The target is a DUF2141 domain-containing protein from Flavobacteriales.

Target sequence: MKKIISFFTFLFCSLVFAQTQPKEFTLNIENLKGVDGFLKIDIYRNVENYTRGINAYKSFYIRVEDKEKYQLSIKDFPNNYYAIKVFLDTNHNKVLDKTWIGIRKEPYAFSGNTKPYFREPTFEEAKILIDDSNREITMKLK

Starting nanobody, numbered sequentially along the chain: QVQLQESGGGLVQAGGSLRLSCAASGSISNINIAGWYRQAPGKQREFVAISYGGKIGYAGSVKGRFTISRDNAKNTVYLQMNSLEPEDTAVYYCNVNHQNEEYWGQGTQVTVSA

Predicted starting complex, target first:
Amino acid sequence: MKKIISFFTFLFCSLVFAQTQPKEFTLNIENLKGVDGFLKIDIYRNVENYTRGINAYKSFYIRVEDKEKYQLSIKDFPNNYYAIKVFLDTNHNKVLDKTWIGIRKEPYAFSGNTKPYFREPTFEEAKILIDDSNREITMKLK
Amino acid sequence: QVQLQESGGGLVQAGGSLRLSCAASGSISNINIAGWYRQAPGKQREFVAISYGGKIGYAGSVKGRFTISRDNAKNTVYLQMNSLEPEDTAVYYCNVNHQNEEYWGQGTQVTVSA
């Protein structure tokens, strides 16, 4: 009787403990090309903020030197749809610089599978689902 | 949570000086990047000054007139603005990083009259 009760108590505690693990989101940024600058990462949850480039759900500004990759881990990240902008800011203006003729641009990436040629993707095009089965993504700077 | 409060703005005549302060609240003990930005009505927010890793940068329009500094013991970032011009009129925003996450203040108005 005593040993059976202890076994059930141990098993129940293990199940409860497993259900309380934190929900991390992992974002892998690749193709930094060793550029010295600041990696700007903006994560949006709605179309208005994404379109205006303001009030991101989370924003990161990270000094990078002589790196090819960077990994960002965010704890307790809710399941939702998100749109993510990433670029290397080299002049501190916190805006993705590009020239119309395309000669010299800051490296950048947007989430999602749609890659428009002469514009940024819309929120719907950049939108990705992050849920319990999809909590790690990779974005390659262009 | 990190909260930023700018102060020290106001109305000043051209040629005058102002000192802006940006106090970080909470348990911030390590601001590794601090900066000032400004936005005039109807214009995009623009870079003014940045401090990171012992380095300091300024926008060309303010270099030699403005000085960014920090007091780590008070978790406060400063912008000393000298020789103010009417073109410096804007809302000034503090920007800092805490654990790589970026935070912005609510802004303080600076108005420079001719």

All structures and binding outcomes here are computer predictions, not measurements.

## Design 1: positions 33 and 52

I33W with Y52R probably binds far more loosely than the incumbent, the starting nanobody. Binder Trp33 covers target Phe38 and Tyr61, as isoleucine does. Arg52, however, gives up tyrosine's packing on target Phe38, Arg63 and His92 and puts a positive charge near Arg63, suggesting repulsion. The pose shifts, and binder Tyr37, Phe47 and Ile50 also lose hold of target His92.

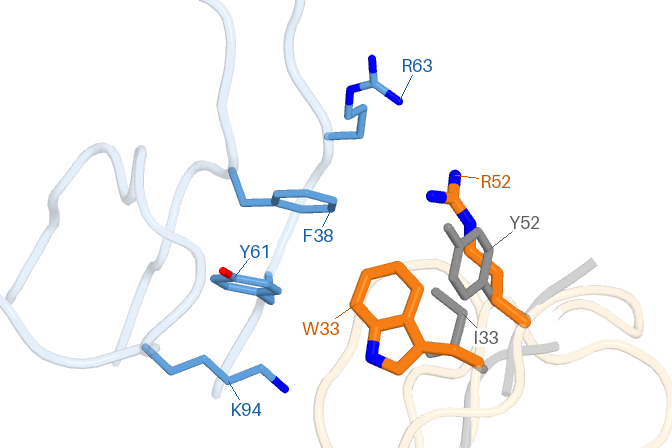
Y52R and I33W near target Phe38, Tyr61 and Arg63, with the old binder laid onto the new pose (old side chains gray, new orange, target blue). Dashes in these pictures mark polar contacts in a single prediction; the text counts only contacts that most of the models share.

## Design 2: positions 33 and 52

For the I33A, Y52W variant, binding probably deteriorates. Binder Trp52 keeps tyrosine's three partners, and Ile50 gains contact with target Phe38. Ala33 only grazes that ring and no longer reaches target Tyr61. Either the lost nonpolar surface or the bulkier tryptophan could be responsible.

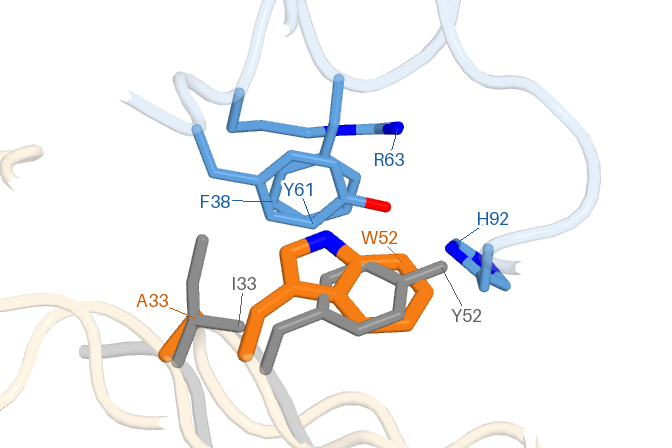
Y52W and I33A beside target Phe38, Tyr61, Arg63 and His92.

## Design 3: positions 52 and 97

Y52F with N97R may make the binder much weaker than the incumbent. The model cannot place it reliably, so there are no new contacts to read. Phe52 lacks only a hydroxyl, whereas Arg97 replaces a small residue hydrogen-bonded to the backbone of target Tyr61 with a long, charged one. That larger change is the likelier cause.

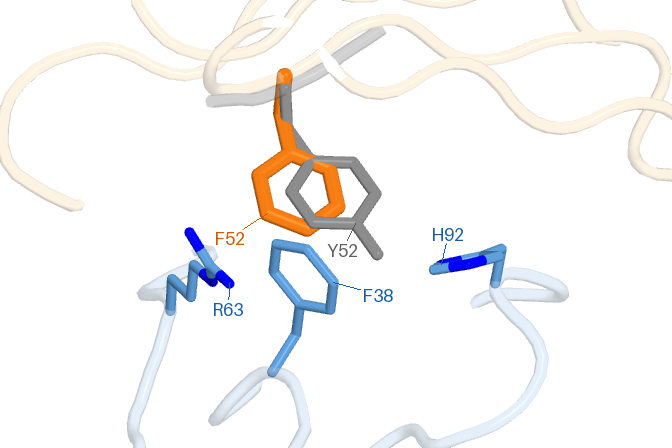
Y52F near target Phe38, Arg63 and His92, with the variant laid onto the earlier pose.

## Design 4: positions 56 and 100

The I56T, N100V variant is predicted to bind more tightly than the incumbent. Binder position 56 has no stable contact before or after. In CDR3, Val100 keeps asparagine's backbone hydrogen bond with target Tyr61 and its packing on Ile62, and adds Phe60. Valine is nonpolar and favors an extended backbone, which plausibly suits pairing with this target strand. Both edits carry forward.

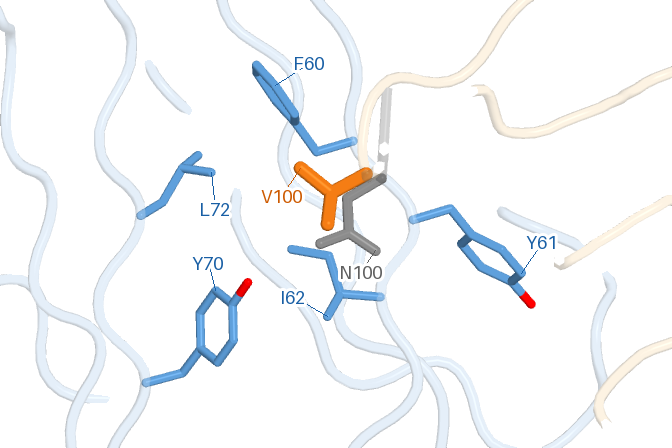
N100V beside target Phe60, Tyr61 and Ile62.

## Design 5: positions 52 and 100

Y52E with V100R is probably far looser than the incumbent. No dependable pose emerges. Binder Glu52 might seem a natural partner for target Arg63, but it removes the ring lying against that residue and Phe38. Arg100 meanwhile brings charge to the nonpolar target pair Phe60 and Ile62. Either could be disruptive.

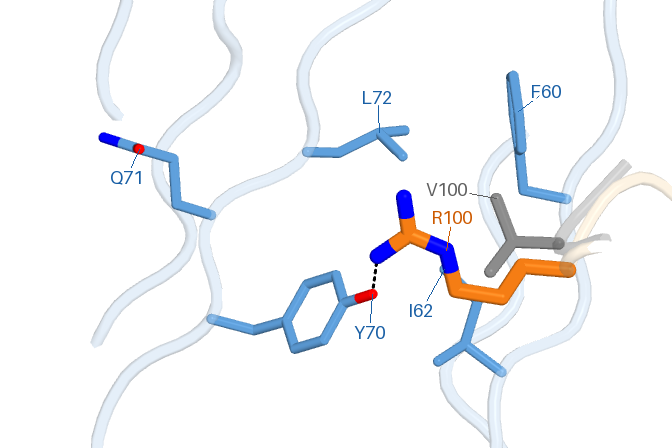
V100R near target Phe60, Ile62 and Tyr70.

## Design 6: positions 30 and 57

For the N30S, G57E variant, binding probably improves. Binder position 30 stays out of steady contact. In CDR2, Glu57 supplies a side chain where glycine has none and hydrogen-bonds to target His92. This bond may explain the gain, even though binder Glu102 loses some packing on target Lys94. The pair joins the incumbent.

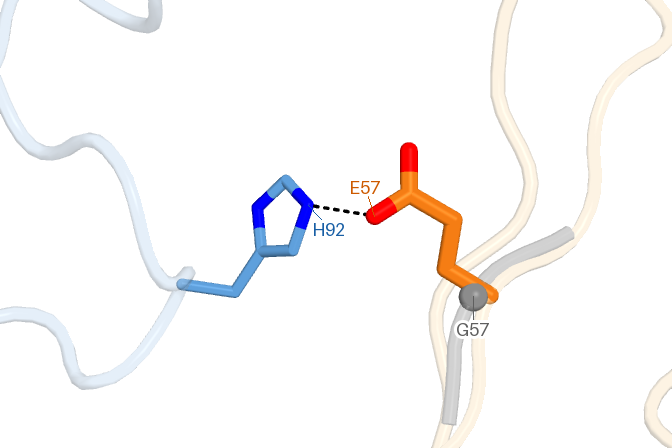
G57E beside target His92.

## Design 7: positions 33 and 50

I33M with I50T may render the binder weaker than the incumbent. Binder Met33 preserves the contacts with target Phe38 and Tyr61, but the smaller, more polar Thr50 hardly reaches target His92, where isoleucine rests against it. Binder Val100 also loses target Phe60. Thinner packing around the histidine is a reasonable explanation.

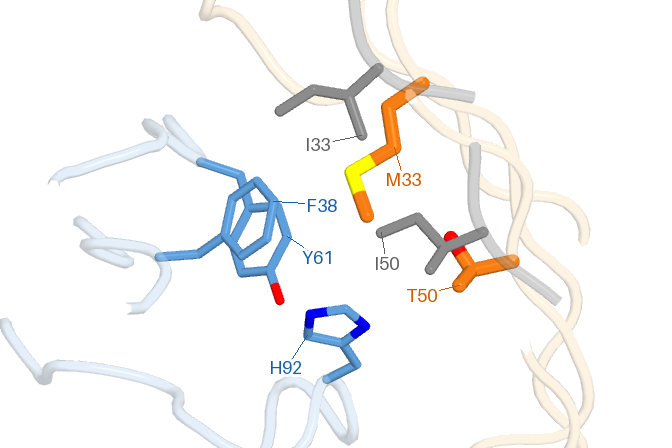
I33M and I50T near target Phe38, Tyr61 and His92.

## Design 8: positions 32 and 100

The N32D, V100L variant is expected to bind less tightly than the incumbent. Neither residue at binder position 32 engages the target consistently. Leu100 retains the backbone bond with target Tyr61 and contact with Ile62, but loses Phe60. Leucine branches farther from the backbone than valine, so shape may matter as well as hydrophobicity.

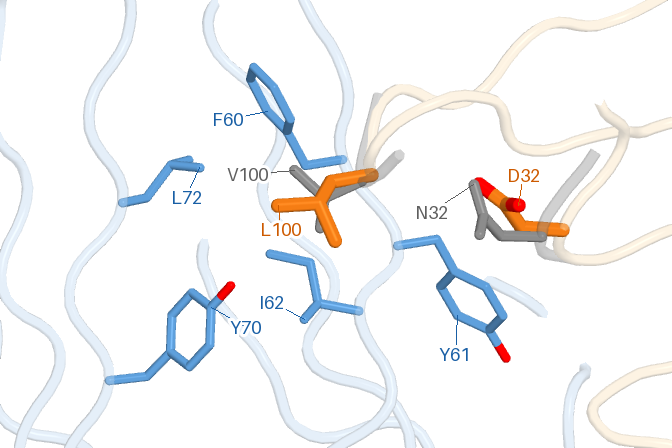
V100L and N32D, with target Phe60, Tyr61 and Ile62.

## Design 9: positions 33 and 52

I33L with Y52R is probably much looser than the incumbent. Binder Leu33 keeps isoleucine's partners. Arg52 still touches target Phe38, but trades packing on Arg63 for a clash of like charges, and binder Val100 loses target Phe60. Two large predicted losses now share Y52R, strengthening the case for repulsion.

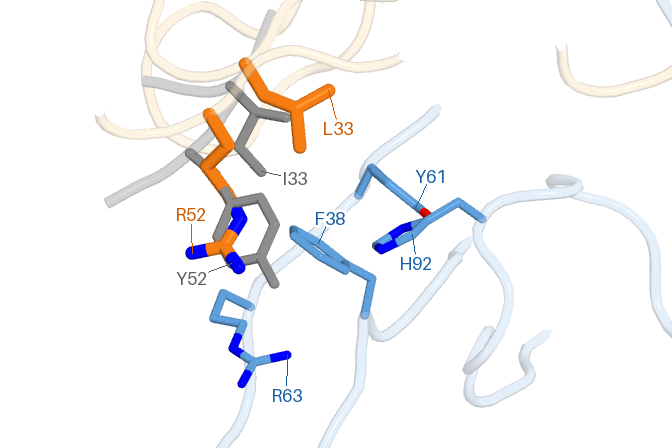
Y52R and I33L beside target Phe38, Tyr61 and Arg63.

## Design 10: positions 32, 33, 97 and 99

With N32E, I33T, N97T and Q99R together, binding probably improves. The contacts do not explain why. Binder positions 32 and 99 have no lasting partners, Thr33 merely brushes target Phe38 and Tyr61, and Thr97 gives up asparagine's bond to the Tyr61 backbone. Binder Val100 loses target Phe60 too. Evidently these contacts are not indispensable. All four edits carry forward.

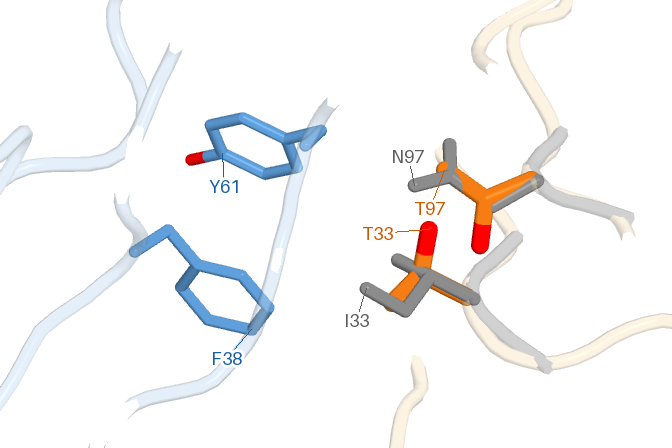
I33T and N97T near target Phe38 and Tyr61.

## Design 11: positions 33, 50, 52 and 100

Combining T33I, I50M, Y52F and V100P may weaken binding relative to the incumbent. Yet packing grows: binder Ile33 regains target Phe38 and Tyr61, Met50 adds Phe38, and Pro100 adds Phe60 while keeping the backbone bond with Tyr61. The contacts leave the loss unexplained. Binder Phe52 keeps tyrosine's partners, which supports suspecting Arg97 in design 3.

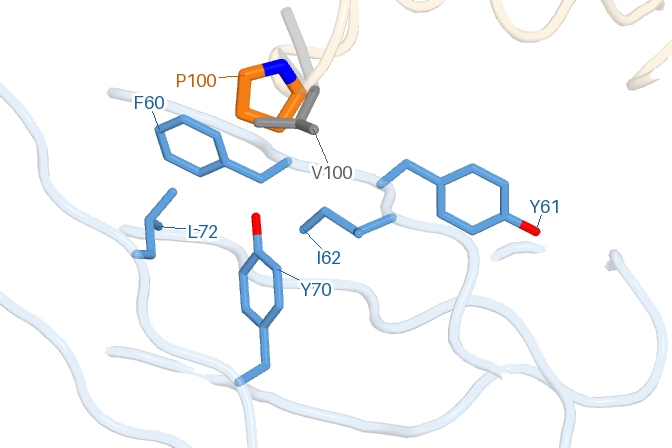
V100P beside target Phe60, Tyr61 and Ile62.

## Design 12: positions 50, 52, 101 and 102

The I50M, Y52N, E101K, E102I variant is predicted to bind far less tightly than the incumbent. It yields no trustworthy pose. In the incumbent, binder Glu101 forms a salt bridge with target Lys58, and Glu102 with Lys40 and Lys94. Reversing one charge and deleting the other probably suits this lysine-rich surface poorly, although the ring at binder position 52 is also gone.

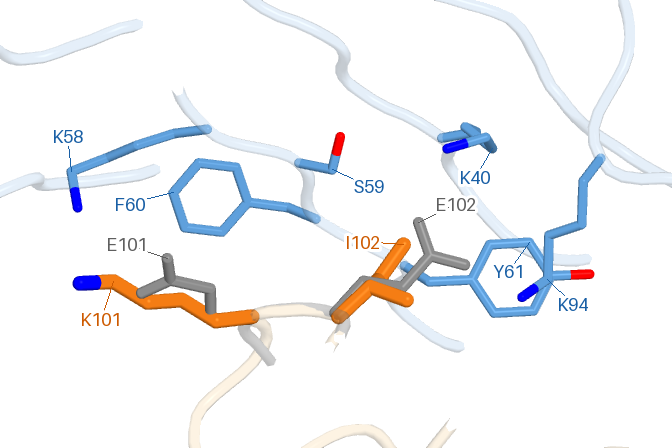
E102I and E101K near target Lys40, Lys58 and Lys94, with the variant laid onto the earlier pose.

## Design 13: positions 55 and 102

K55L with E102Y is probably far looser than the incumbent. Binder Leu55 removes a positive charge near target Arg63 but makes no steady contact. Tyr102 keeps the backbone bond with target Ser59, packs widely and hydrogen-bonds to Lys40 and Asp42. It cannot form glutamate's two salt bridges, however, and those seem worth more than the added contacts.

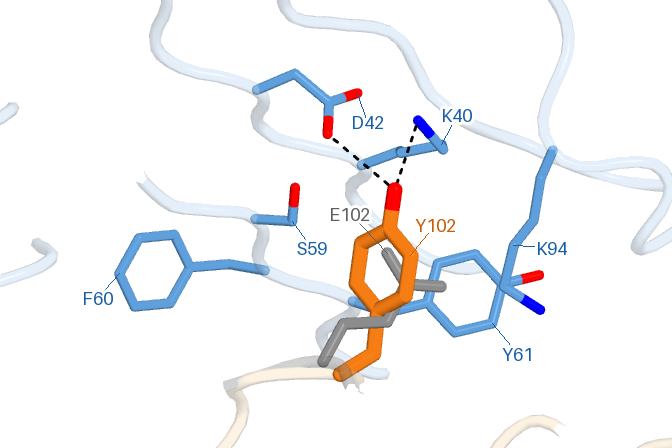
E102Y among target Lys40, Asp42, Ser59 and Lys94.

## Design 14: positions 50 and 100

For the I50P, V100A variant, binding probably deteriorates sharply. Binder Pro50 still meets target His92, and Ala100 keeps valine's partners with less surface. Binder Tyr37, however, loses its hydrogen bond to the His92 backbone. Proline fits poorly within a strand and may distort the binder face that holds this target loop.

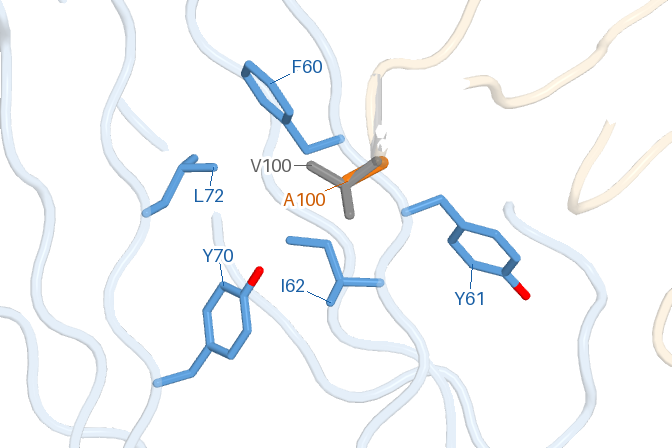
V100A beside target Phe60, Tyr61 and Ile62.

## Design 15: positions 100 and 101

V100F with E101S may leave the binder much weaker than the incumbent. Binder Ser101 cannot form the salt bridge with target Lys58, and Phe100 pairs its backbone with target Ser59 instead of Tyr61, suggesting that the strands slip out of register. Binder Tyr37 and Ile50 both lose target His92. A new salt bridge from binder Glu57 to target Arg63 apparently does not compensate.

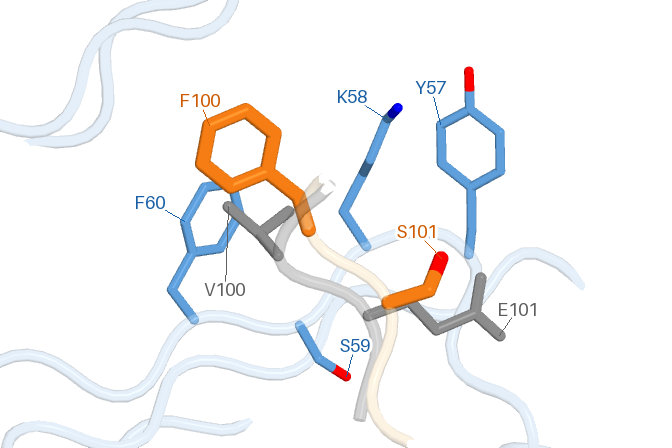
V100F and E101S near target Lys58, Ser59 and Phe60, with the old binder laid onto the new pose.

## Design 16: positions 52, 57, 95 and 100

The Y52W, E57Q, N95W, V100F variant is predicted to bind about as tightly as the incumbent, which stays. Binder Trp52 keeps tyrosine's partners, and Gln57 bonds to target His92 without needing a charge. Trp95 exchanges a hydrogen bond to target Lys94 for packing on Tyr61 and Lys94. Binder Phe100 holds valine's backbone pairing here, pointing to E101S as the likelier problem in design 15.

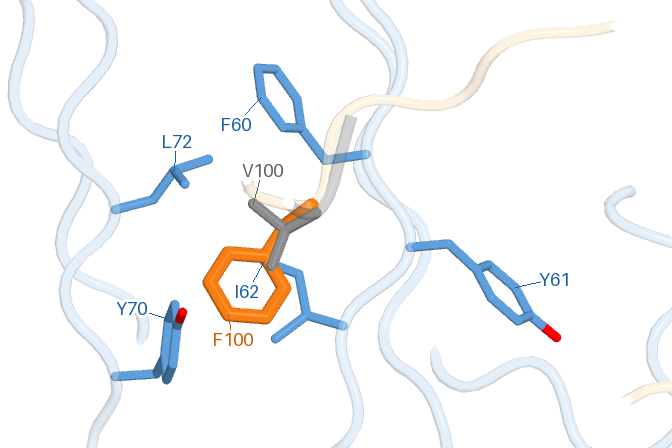
V100F beside target Phe60, Tyr61 and Ile62.

## Design 17: positions 32, 33, 57 and 100

E32T, T33I, E57I and V100Q together are probably looser than the incumbent. Binder position 32 remains unengaged, Ile33 restores packing on target Phe38 and Tyr61, and Gln100 adds a hydrogen bond to target Tyr70. Binder Ile57 touches target His92 but cannot hydrogen-bond to it. That loss is a plausible cause, though no variant isolates it.

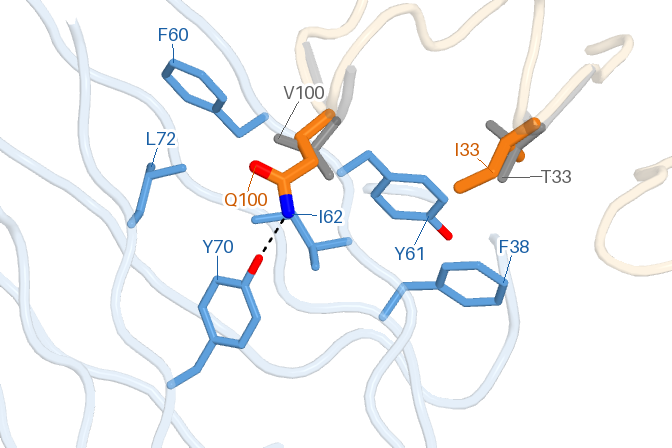
V100Q and T33I near target Phe38, Tyr61, Ile62 and Tyr70.

## What the target wants

The best overall is design 10, predicted to bind far better than the start, with a confidently modelled interface. It carries N30S, N32E, I33T, I56T, G57E, N97T, Q99R and N100V.

Final sequence: QVQLQESGGGLVQAGGSLRLSCAASGSISSIETAGWYRQAPGKQREFVAISYGGKTEYAGSVKGRFTISRDNAKNTVYLQMNSLEPEDTAVYYCNVTHRVEEYWGQGTQVTVSA

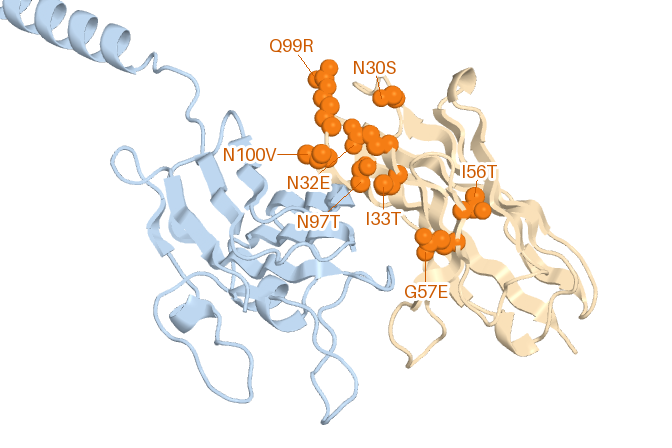
The final complex, with the target pale blue, the binder pale orange and side chains that differ from the start as orange spheres.

The predictions favor a CDR3 that pairs with the target strand, binder position 100 bonding to the backbone of Tyr61 and position 102 to that of Ser59. Valine suits position 100, although phenylalanine can be accommodated. Glutamates are favored at 101 and 102, facing target Lys58, Lys40 and Lys94. Binder Asn95 and Trp104 also meet that last lysine.

Around target His92, the predictions favor binder Tyr37, Phe47 and Ile50, plus a hydrogen-bonding side chain such as glutamate or glutamine at 57. Position 52 appears to need an aromatic ring against target Phe38 and Arg63, while extra packing at 33 brings no evident reward.

The changes to avoid, each tested only alongside others, are charged or small polar residues at binder position 52, arginine at 97 or 100, proline or threonine at 50, and loss of either glutamate at 101 or 102.